# A nanobody on the helices of a DUF2513 domain-containing protein

The surface covered by this nanobody lay near the C-terminal end of its target, a DUF2513 domain-containing protein. It consisted of helical stretches, where lysines and a glutamate mingled with hydrophobic side chains, and a short connecting loop.

Target sequence: MRLNQDCVRQVMLDIEERMPYGGYLAYDQLLDFNAHKQFGSDDVNYCIEKLSEAGFLTTRTFIQSGSKYDVSIESITWQGHLFLDNIRDNESWKKVKQIADKVASASLLVTAELAGKYALSTISKHLGL

Starting nanobody sequence: EVQLVESGGGLVQAGGSLRLSCAASGSIFDYFGLGWYRQAPGKQRVVVASILLFGSKSYSNSVKGRFTISRDNAKNTVYLQMNSLKPEDTAVYYCWLIDEDIEDYWGQGTQVTVSS

The two are predicted to dock like this:
């Protein structure tokens, strides 16, 4: 299954908006995500899995008798917040995607590196550097 | 403005190796990405491998495990080590880079021909 980069961004925005201080987001709260409405459950679940693997989210998996699987989101990590800050702006996101389309892989870590580099370039231009 | 000069192409037997080099006329430190594209006869130019400023490397599925991209910032040069070459790898290989304004720069290309 291919990772949808727009779903990644929207999932991160949805988590930031809804995450209570000191709490977590349970699986059934994920159904209220804007990303769920736009991309569907399979894409959202895949994005959460890959974001956790990349170290941008912490998650907890609950496994019951019969192998039923429930996931809760406990936090956005420091690296996850840095990534989200670099992709929050719509114009920045469009440009990051344009660059990512030109490289050989659109992996999540490659996209995060491009987003960080683009943010630094934007700051340097504003400072005349 | 930036000039890219490829070298290292040629004729090689299947299973062989080649190393492509791309020398840039200026510092490559300031670019978002550097890489190699290829264009097989009658096909569109497609990405093969890329390397970003902070060292992340990406490969197309067709070359993963066989090709290795690298760079030498002191020499303003990017390399493509091509191992286990197949006839399907026959193409013109283009050095590519992209700057912070999302402008592409291309070399003239170097021919790689892999015989059976």
């Amino acid at each position: 299954m291919r990772l949808n980069q727009d779903c990644v961004r929207q999932v991160m925005l949805d988590i930031e908006e809804r995450m209570p201080y000191g709490g977590y987001l349970a699986y059934d709260q994920l159904l209220d995500f804007n990303a769920h409405k736009q991309f569907g459950s399979d894409d959202v679940n895949y994005c959460i899995e890959k974001l956790s693997e990349a170290g941008f989210l912490t998650t907890r998996t609950f496994i019951q008798s019969g192998s039923k699987y429930d996931v809760s989101i406990e936090s956005i990590t420091w690296q996850g917040h840095l990534f989200l800050d670099n992709i929050r702006d719509n114009e920045s996101w469009k440009k990051v995607k344009q660059i990512a389309d030109k490289v050989a892989s659109a992996s999540l870590l490659v996209t995060a590196e491009l987003a960080g580099k683009y943010a630094l370039s934007t700051i340097s231009k504003h400072l005349g550097l | 403005e930036v000039q890219l000069v490829e070298s290292g192409g040629g004729l090689v037997q299947a299973g062989g190796s080649l190393r492509l080099s791309c020398a840039a006329s200026g510092s490559i430190f300031d670019y978002f990405g550097l890489g190699w594209y290829r264009q097989a006869p009658g096909k569109q130019r497609v990405v093969v491998a890329s390397i970003l400023l902070f060292g992340s490397k990406s490969y197309s599925n067709s070359v993963k495990g066989r090709f290795t991209i690298s760079r030498d910032n002191a020499k303003n040069t990017v390399y493509l080590q091509m191992n286990s070459l197949k006839p399907e790898d026959t193409a013109v290989y283009y050095c590519w880079l992209i700057d912070e304004d999302i402008e592409d720069y291309w070399g003239q290309g170097t021919q790689v021909t892999v015989s059976s």

All structures and outcomes here were computed rather than measured, with each effect judged from the modelled interface. Residues are numbered sequentially along each chain, without an antibody numbering scheme. Each design was built on, and compared with, the working design, meaning the best one found up to that point.

## CDR2 and CDR1 along the target's loop and helices

With glycine in place of the binder's Leu52, predicted binding was weaker. This CDR2 leucine had rested against the target's Glu113 and Leu114, and without it the nanobody could not be placed reliably. Glycine has no side chain and loosens the backbone, so lost hydrophobic contact or a floppier loop could have been responsible.

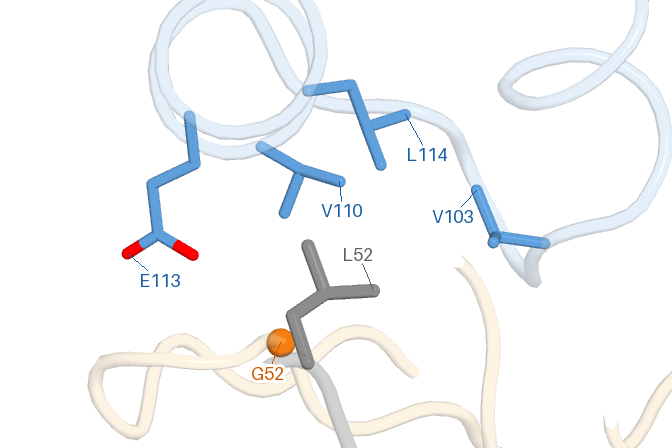
Glycine in place of Leu52 near the target's Val103, Val110, Glu113 and Leu114, with the old side chain gray, the new residue orange and target residues blue. Only one of the repeated predictions is pictured each time, with dashes for its possible hydrogen bonds; some don't hold up in repeat predictions, and the text doesn't count them.

Leucine in place of Phe32, in the binder's CDR1, left predicted binding about the same. The phenylalanine had lain against the target's Ile99, Lys117, Tyr118 and Ser121, whereas leucine only grazed Ile99, Lys117 and Tyr118. The ring's broad contact apparently contributed less than its appearance suggested. A tie did not displace the working design, so Phe32 stayed.

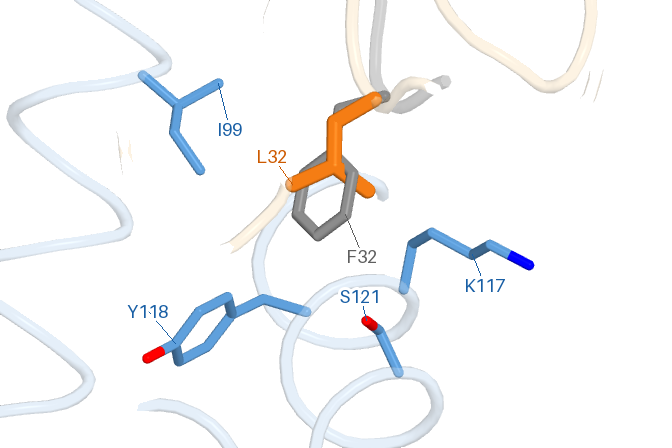
Leucine in place of Phe32, beside the target's Ile99, Lys117, Tyr118 and Ser121.

Phenylalanine in place of the binder's Ser50 also made little difference to predicted binding. The ring kept serine's contact with the target's Val103 but could not reproduce its hydrogen bond to the Ala104 backbone, and the binder's Ser58 left Ala104 and Ser105. Elsewhere, the binder's Ser56 gained a backbone hydrogen bond to the target's Glu113, while its Glu100 formed a salt bridge with Lys117 and a hydrogen bond to Ser121. Gains and losses may have cancelled, and Ser50 was retained.

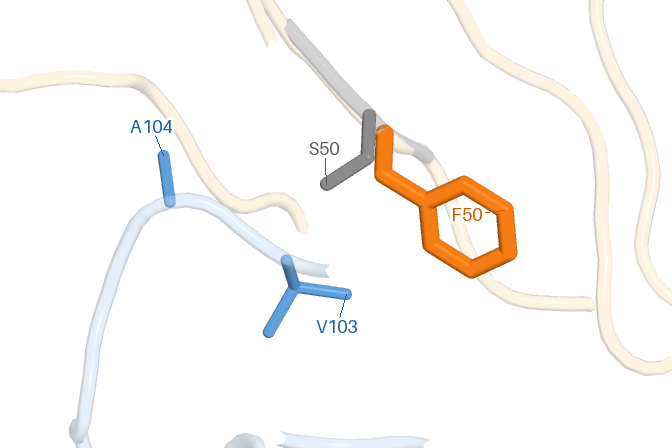
Phenylalanine in place of Ser50, with the target's Val103 and Ala104.

The next design combined asparagine in place of Asp30, histidine in place of Ser56 and methionine in place of Ser58, and it was predicted to bind more weakly. Asp30 in CDR1 had brushed the target's Lys117, Ser56 had hydrogen-bonded to Glu113, and Ser58 had sat against Ala104 and Ser105. No dependable arrangement emerged. Enlarging the serines may have crowded CDR2, but the removal of a negative charge came with it, so the cause stayed unresolved.

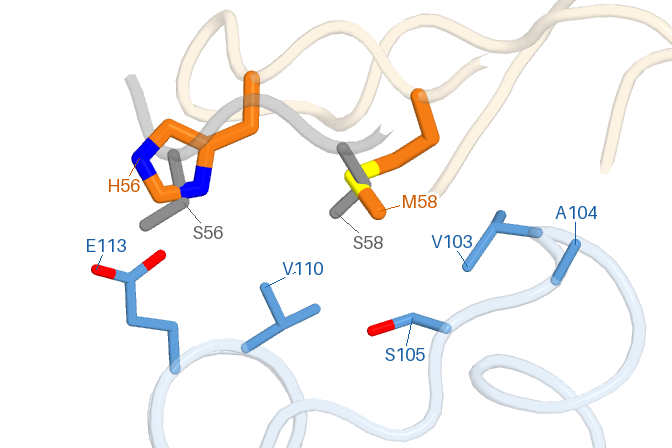
Methionine in place of Ser58 and histidine in place of Ser56, near the target's Val103, Ala104, Ser105, Val110 and Glu113.

Lysine in place of the binder's Phe32 brought no real change in predicted binding. It lost the target's Ser121 but still lay along Ile99, Lys117 and Tyr118, and it hydrogen-bonded to the Lys117 backbone. The binder's Gly55 also gained a backbone hydrogen bond to the target's Glu113. Lysine's long hydrocarbon stem probably stood in for part of the ring, though the substitution was not kept.

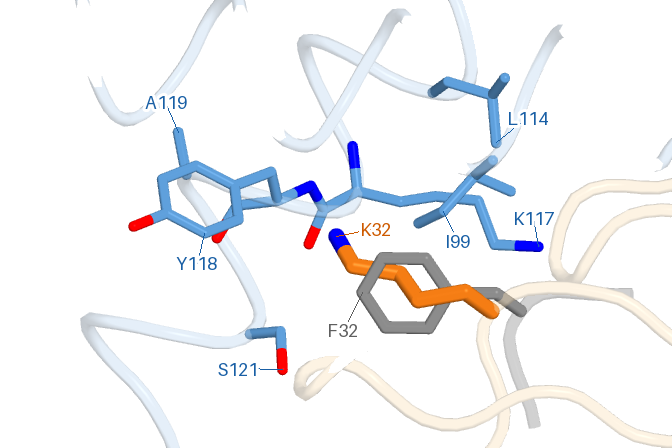
Lysine in place of Phe32, among the target's Ile99, Leu114, Lys117, Tyr118, Ala119 and Ser121.

Leucine in place of Ser50, asparagine in place of Leu52 and histidine in place of Phe54 together weakened predicted binding. These CDR2 positions had spanned the target from Val103 and Ala104 to Glu113 and Leu114, with Phe54 both touching Glu113 and making a backbone hydrogen bond to it. The new complex was too uncertain to interpret. A polar residue at position 52 was a plausible liability, given the glycine result, but this design did not isolate it.

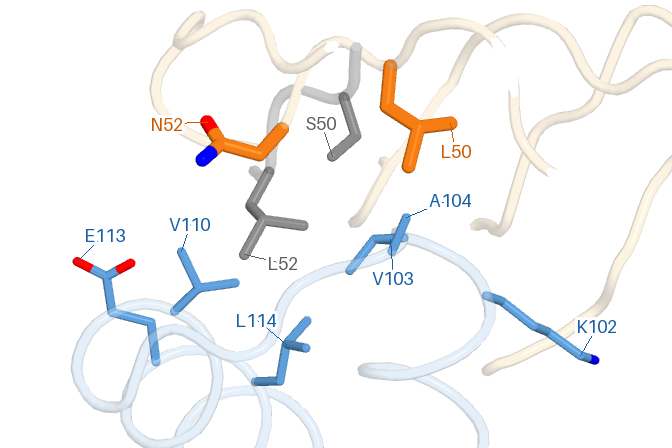
Leucine in place of Ser50 and asparagine in place of Leu52, with the target's Lys102, Val103, Ala104, Val110, Glu113 and Leu114.

A design with isoleucine in place of Ser50, histidine in place of Tyr59 and asparagine in place of Asp101 likewise had weaker predicted binding, and its placement was unreliable. Isoleucine lacked the hydroxyl that had reached the target's Ala104 backbone, and asparagine lacked the charge with which Asp101, in CDR3, had paired with the target's Lys125. Tyr59 had only skimmed Ala104. Since phenylalanine had been tolerated at position 50, losing the hydroxyl alone seemed an insufficient explanation.

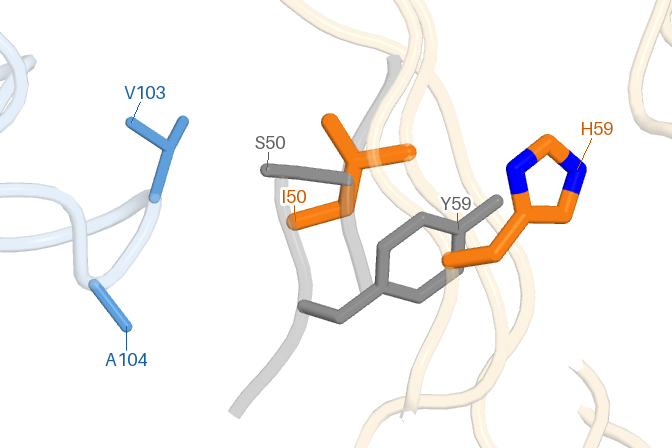
Isoleucine in place of Ser50 and histidine in place of Tyr59, beside the target's Val103 and Ala104.

Serine in place of the binder's Leu52 lowered the predicted binding strength. As with glycine, no trustworthy complex replaced the one in which leucine met the target's Glu113 and Leu114. Serine is less flexible than glycine, so the two results together pointed toward a need for hydrophobic bulk here.

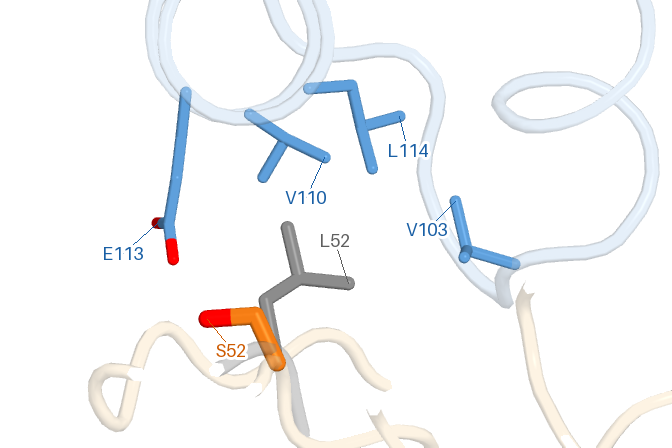
Serine in place of Leu52, laid onto the earlier design's pose, near the target's Val103, Val110, Glu113 and Leu114.

## CDR3, CDR2 and CDR1 across the target's face

Putting lysine in place of Trp96, at the base of the binder's CDR3, gave weaker predicted binding. Tryptophan had lain against the target's Lys102, and the variant had no clear binding position. An aromatic ring suits both the stem and the charged tip of a lysine, whereas a second lysine offers less surface and may have been repelled.

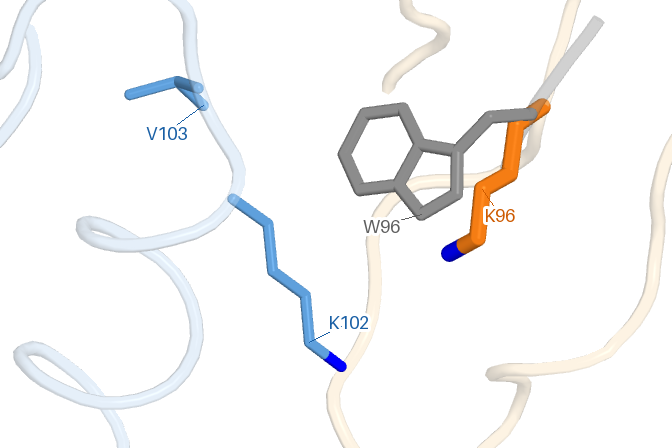
Lysine in place of Trp96, with the target's Lys102 and Val103.

With arginine in place of the binder's Ser58, binding was again predicted to be weaker. The small serine had fitted against the target's Ala104 and Ser105, but the arginine variant could not be modelled convincingly. A long, charged side chain may have been hard to accommodate by that loop, a reading compatible with the earlier design containing methionine there.

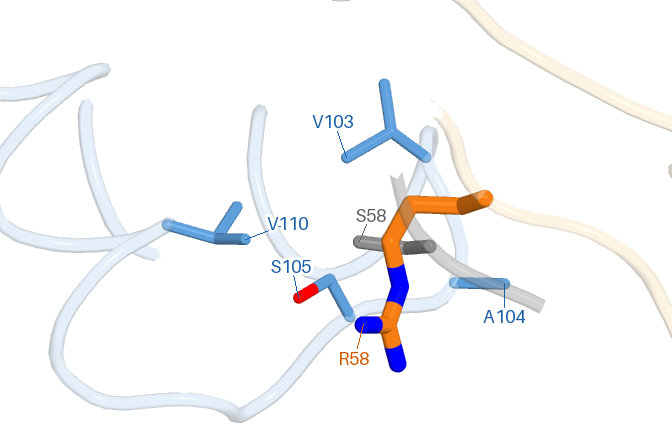
Arginine in place of Ser58, near the target's Val103, Ala104, Ser105 and Val110.

Isoleucine in place of Phe32, asparagine in place of Phe54 and asparagine in place of Trp96 made for weaker predicted binding. The design removed the binder's rings from beside the target's Tyr118, Glu113 and Lys102, respectively, and left its docking uncertain. Position 32 had tolerated other residues and position 96 had not tolerated lysine, making the tryptophan's loss a reasonable suspect, although any of these substitutions could have contributed.

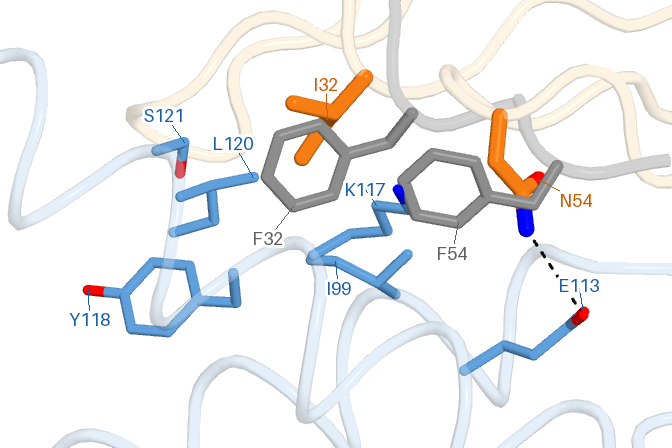
Isoleucine in place of Phe32 and asparagine in place of Phe54, with the target's Ile99, Glu113, Lys117, Tyr118, Leu120 and Ser121.

For glutamine in place of the binder's Phe32, predicted binding was essentially unchanged. Glutamine kept contact with the target's Ile99, Lys117 and Tyr118, though not Ser121, and the binder's Glu100 gained a backbone hydrogen bond to Tyr118. Hydrophobic, charged and neutral polar replacements had now all tied, suggesting a permissive position. The starting sequence remained the working design.

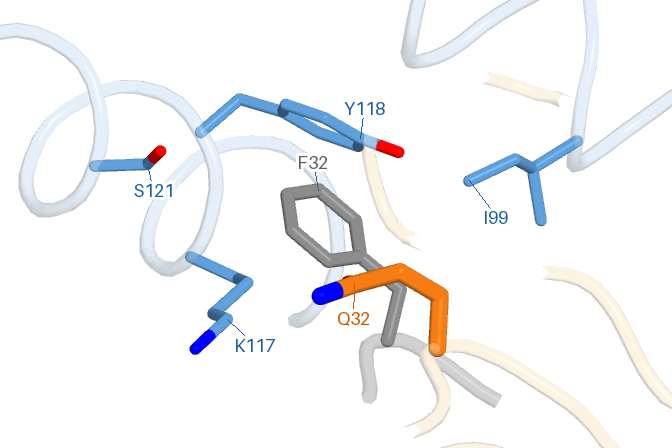
Glutamine in place of Phe32, beside the target's Ile99, Lys117, Tyr118 and Ser121.

## CDR3 and CDR2 among the target's lysines

Phenylalanine in place of the binder's Asp104 reduced predicted binding. The aspartate had formed a salt bridge with the target's Lys102, which an uncharged ring could not do, and no credible complex was obtained. With Trp96 already against that lysine, position 104 seemed better suited to balancing its charge.

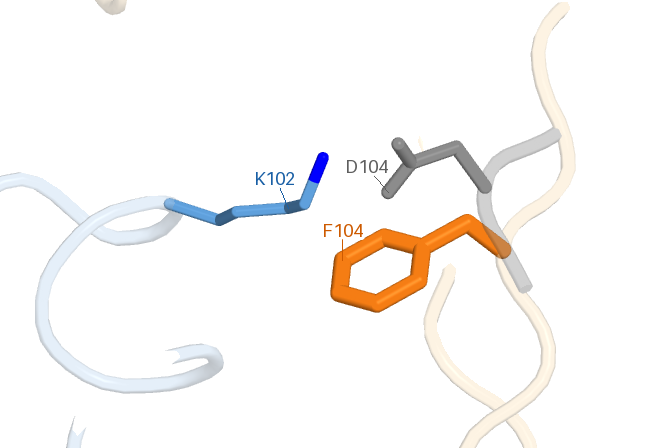
Phenylalanine in place of Asp104, next to the target's Lys102.

Predicted binding also weakened with glutamine in place of the binder's Ile98. Isoleucine had pressed against the target's Lys102, whereas the variant's position on the target was doubtful. The lysine's hydrocarbon stem probably favored a nonpolar neighbor over an amide, which is costly to bury without hydrogen-bond partners.

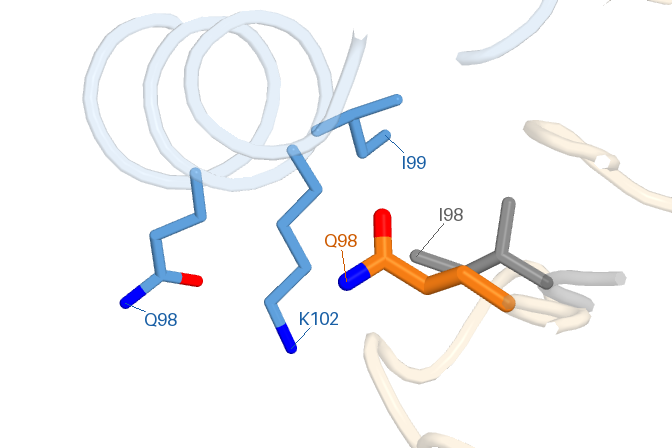
Glutamine in place of the binder's Ile98, near the target's Gln98, Ile99 and Lys102.

Valine in place of the binder's Ile102 strengthened predicted binding. Although one carbon smaller, it still met the target's Lys95, Gln98 and Ile99. The contacts changed nearby: the binder's Glu100 gained a backbone hydrogen bond to the target's Tyr118, and its Asp101 switched salt-bridge partners from Lys125 to Lys95. CDR3 may have settled differently, though the same Tyr118 bond had appeared earlier without benefit. This became the working design.

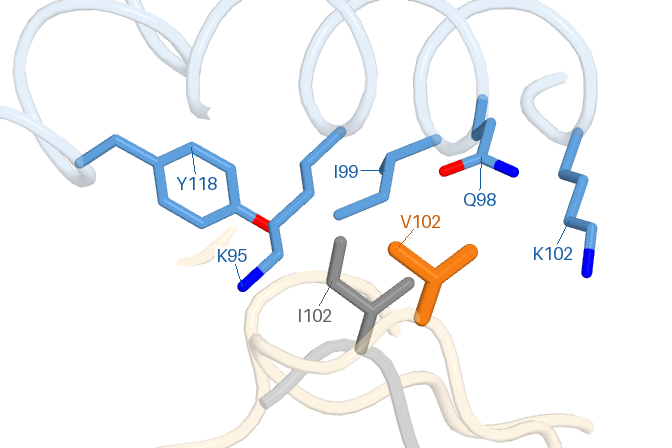
Valine in place of the binder's Ile102, with the target's Lys95, Gln98, Ile99, Lys102 and Tyr118.

Phenylalanine in place of the binder's Leu53, in CDR2, gave stronger predicted binding and was carried forward alongside Val102. Both the old and new side chains lay against the target's Lys117, so the contacts alone did not explain the gain. A flat ring may have covered the lysine's stem better or interacted favorably with its positive charge.

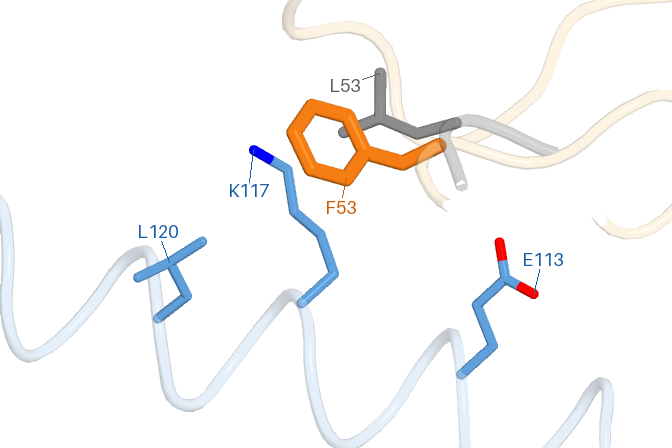
Phenylalanine in place of Leu53, beside the target's Glu113, Lys117 and Leu120.

With leucine in place of Ile98, aspartate in place of Glu100 and isoleucine in place of Val102, the nanobody was predicted to bind more strongly, and all three substitutions were kept. Leu98 preserved its predecessor's contacts with the target's Ile99 and Lys102, while the restored Ile102 touched Lys95 and Ile99 but no longer Gln98. In the working design, Glu100 had lain against the target's Tyr118, made a backbone hydrogen bond to it and formed a salt bridge with Lys125. The shorter Asp100 instead made a backbone hydrogen bond to Lys125, and the binder's Asp101 regained its salt bridge there.

In CDR2, Leu52 lost a contact with the target's Val110, and Phe54 and Gly55 lost backbone hydrogen bonds to Glu113. These mixed changes did not clearly explain the improvement, and no single substitution could be credited. The return of isoleucine suggested that the preference at position 102 might depend on its neighbors.

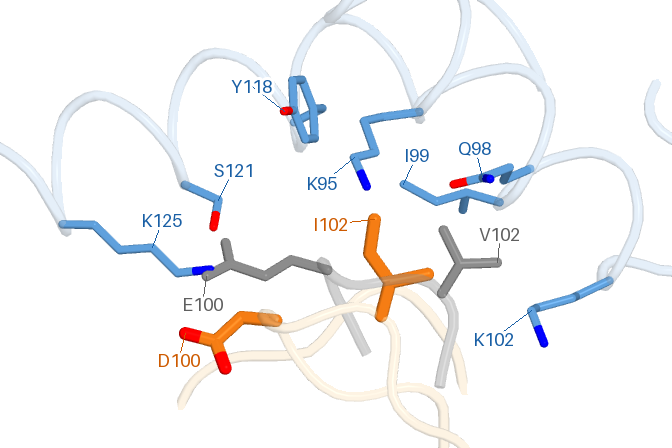
Isoleucine in place of Val102 and aspartate in place of Glu100, among the target's Lys95, Gln98, Ile99, Lys102, Tyr118, Ser121 and Lys125.

## The whole interface

That last design was the best overall, differing from the start by Phe53, Leu98 and Asp100. Its predicted binding was far stronger than the starting nanobody's, although confidence in the modelled interface was only moderate.

Final nanobody sequence: EVQLVESGGGLVQAGGSLRLSCAASGSIFDYFGLGWYRQAPGKQRVVVASILFFGSKSYSNSVKGRFTISRDNAKNTVYLQMNSLKPEDTAVYYCWLLDDDIEDYWGQGTQVTVSS

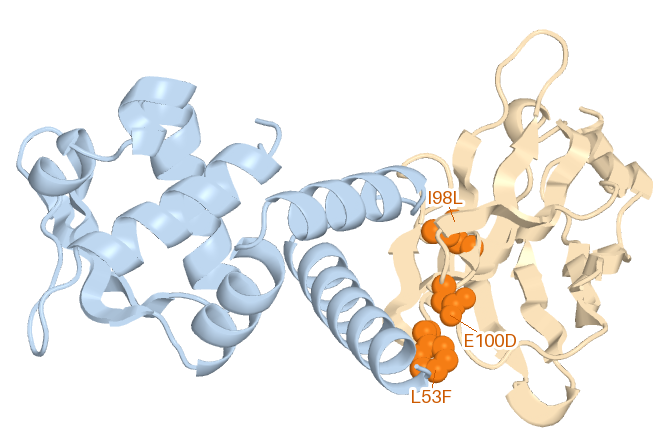
The final complex, with the target pale blue, the binder pale orange and the side chains that differ from the start as orange spheres.

The predictions favored a binder that enclosed the target's Lys102 with an aromatic residue at position 96, an aliphatic one at 98 and an acid at 104, while framework Tyr37 hydrogen-bonded to that lysine's backbone. In CDR2, they favored leucine at 52 against the target's Glu113 and Leu114, phenylalanine at 53 against Lys117, and a small residue at 58 beside Ala104. The best design also had Asp30 paired with the target's Lys117, Asp101 with Lys125, and a branched hydrophobic residue at 102 near Ile99, though those acids were never tested alone.

Position 32 accepted varied side chains, and position 50 tolerated phenylalanine. The predictions argued against glycine or serine at 52, arginine at 58, lysine at 96, glutamine at 98 and giving up the acid at 104. Overall, they favored covering the stems of the target's lysines with hydrophobic or aromatic side chains and meeting their tips with negative charge.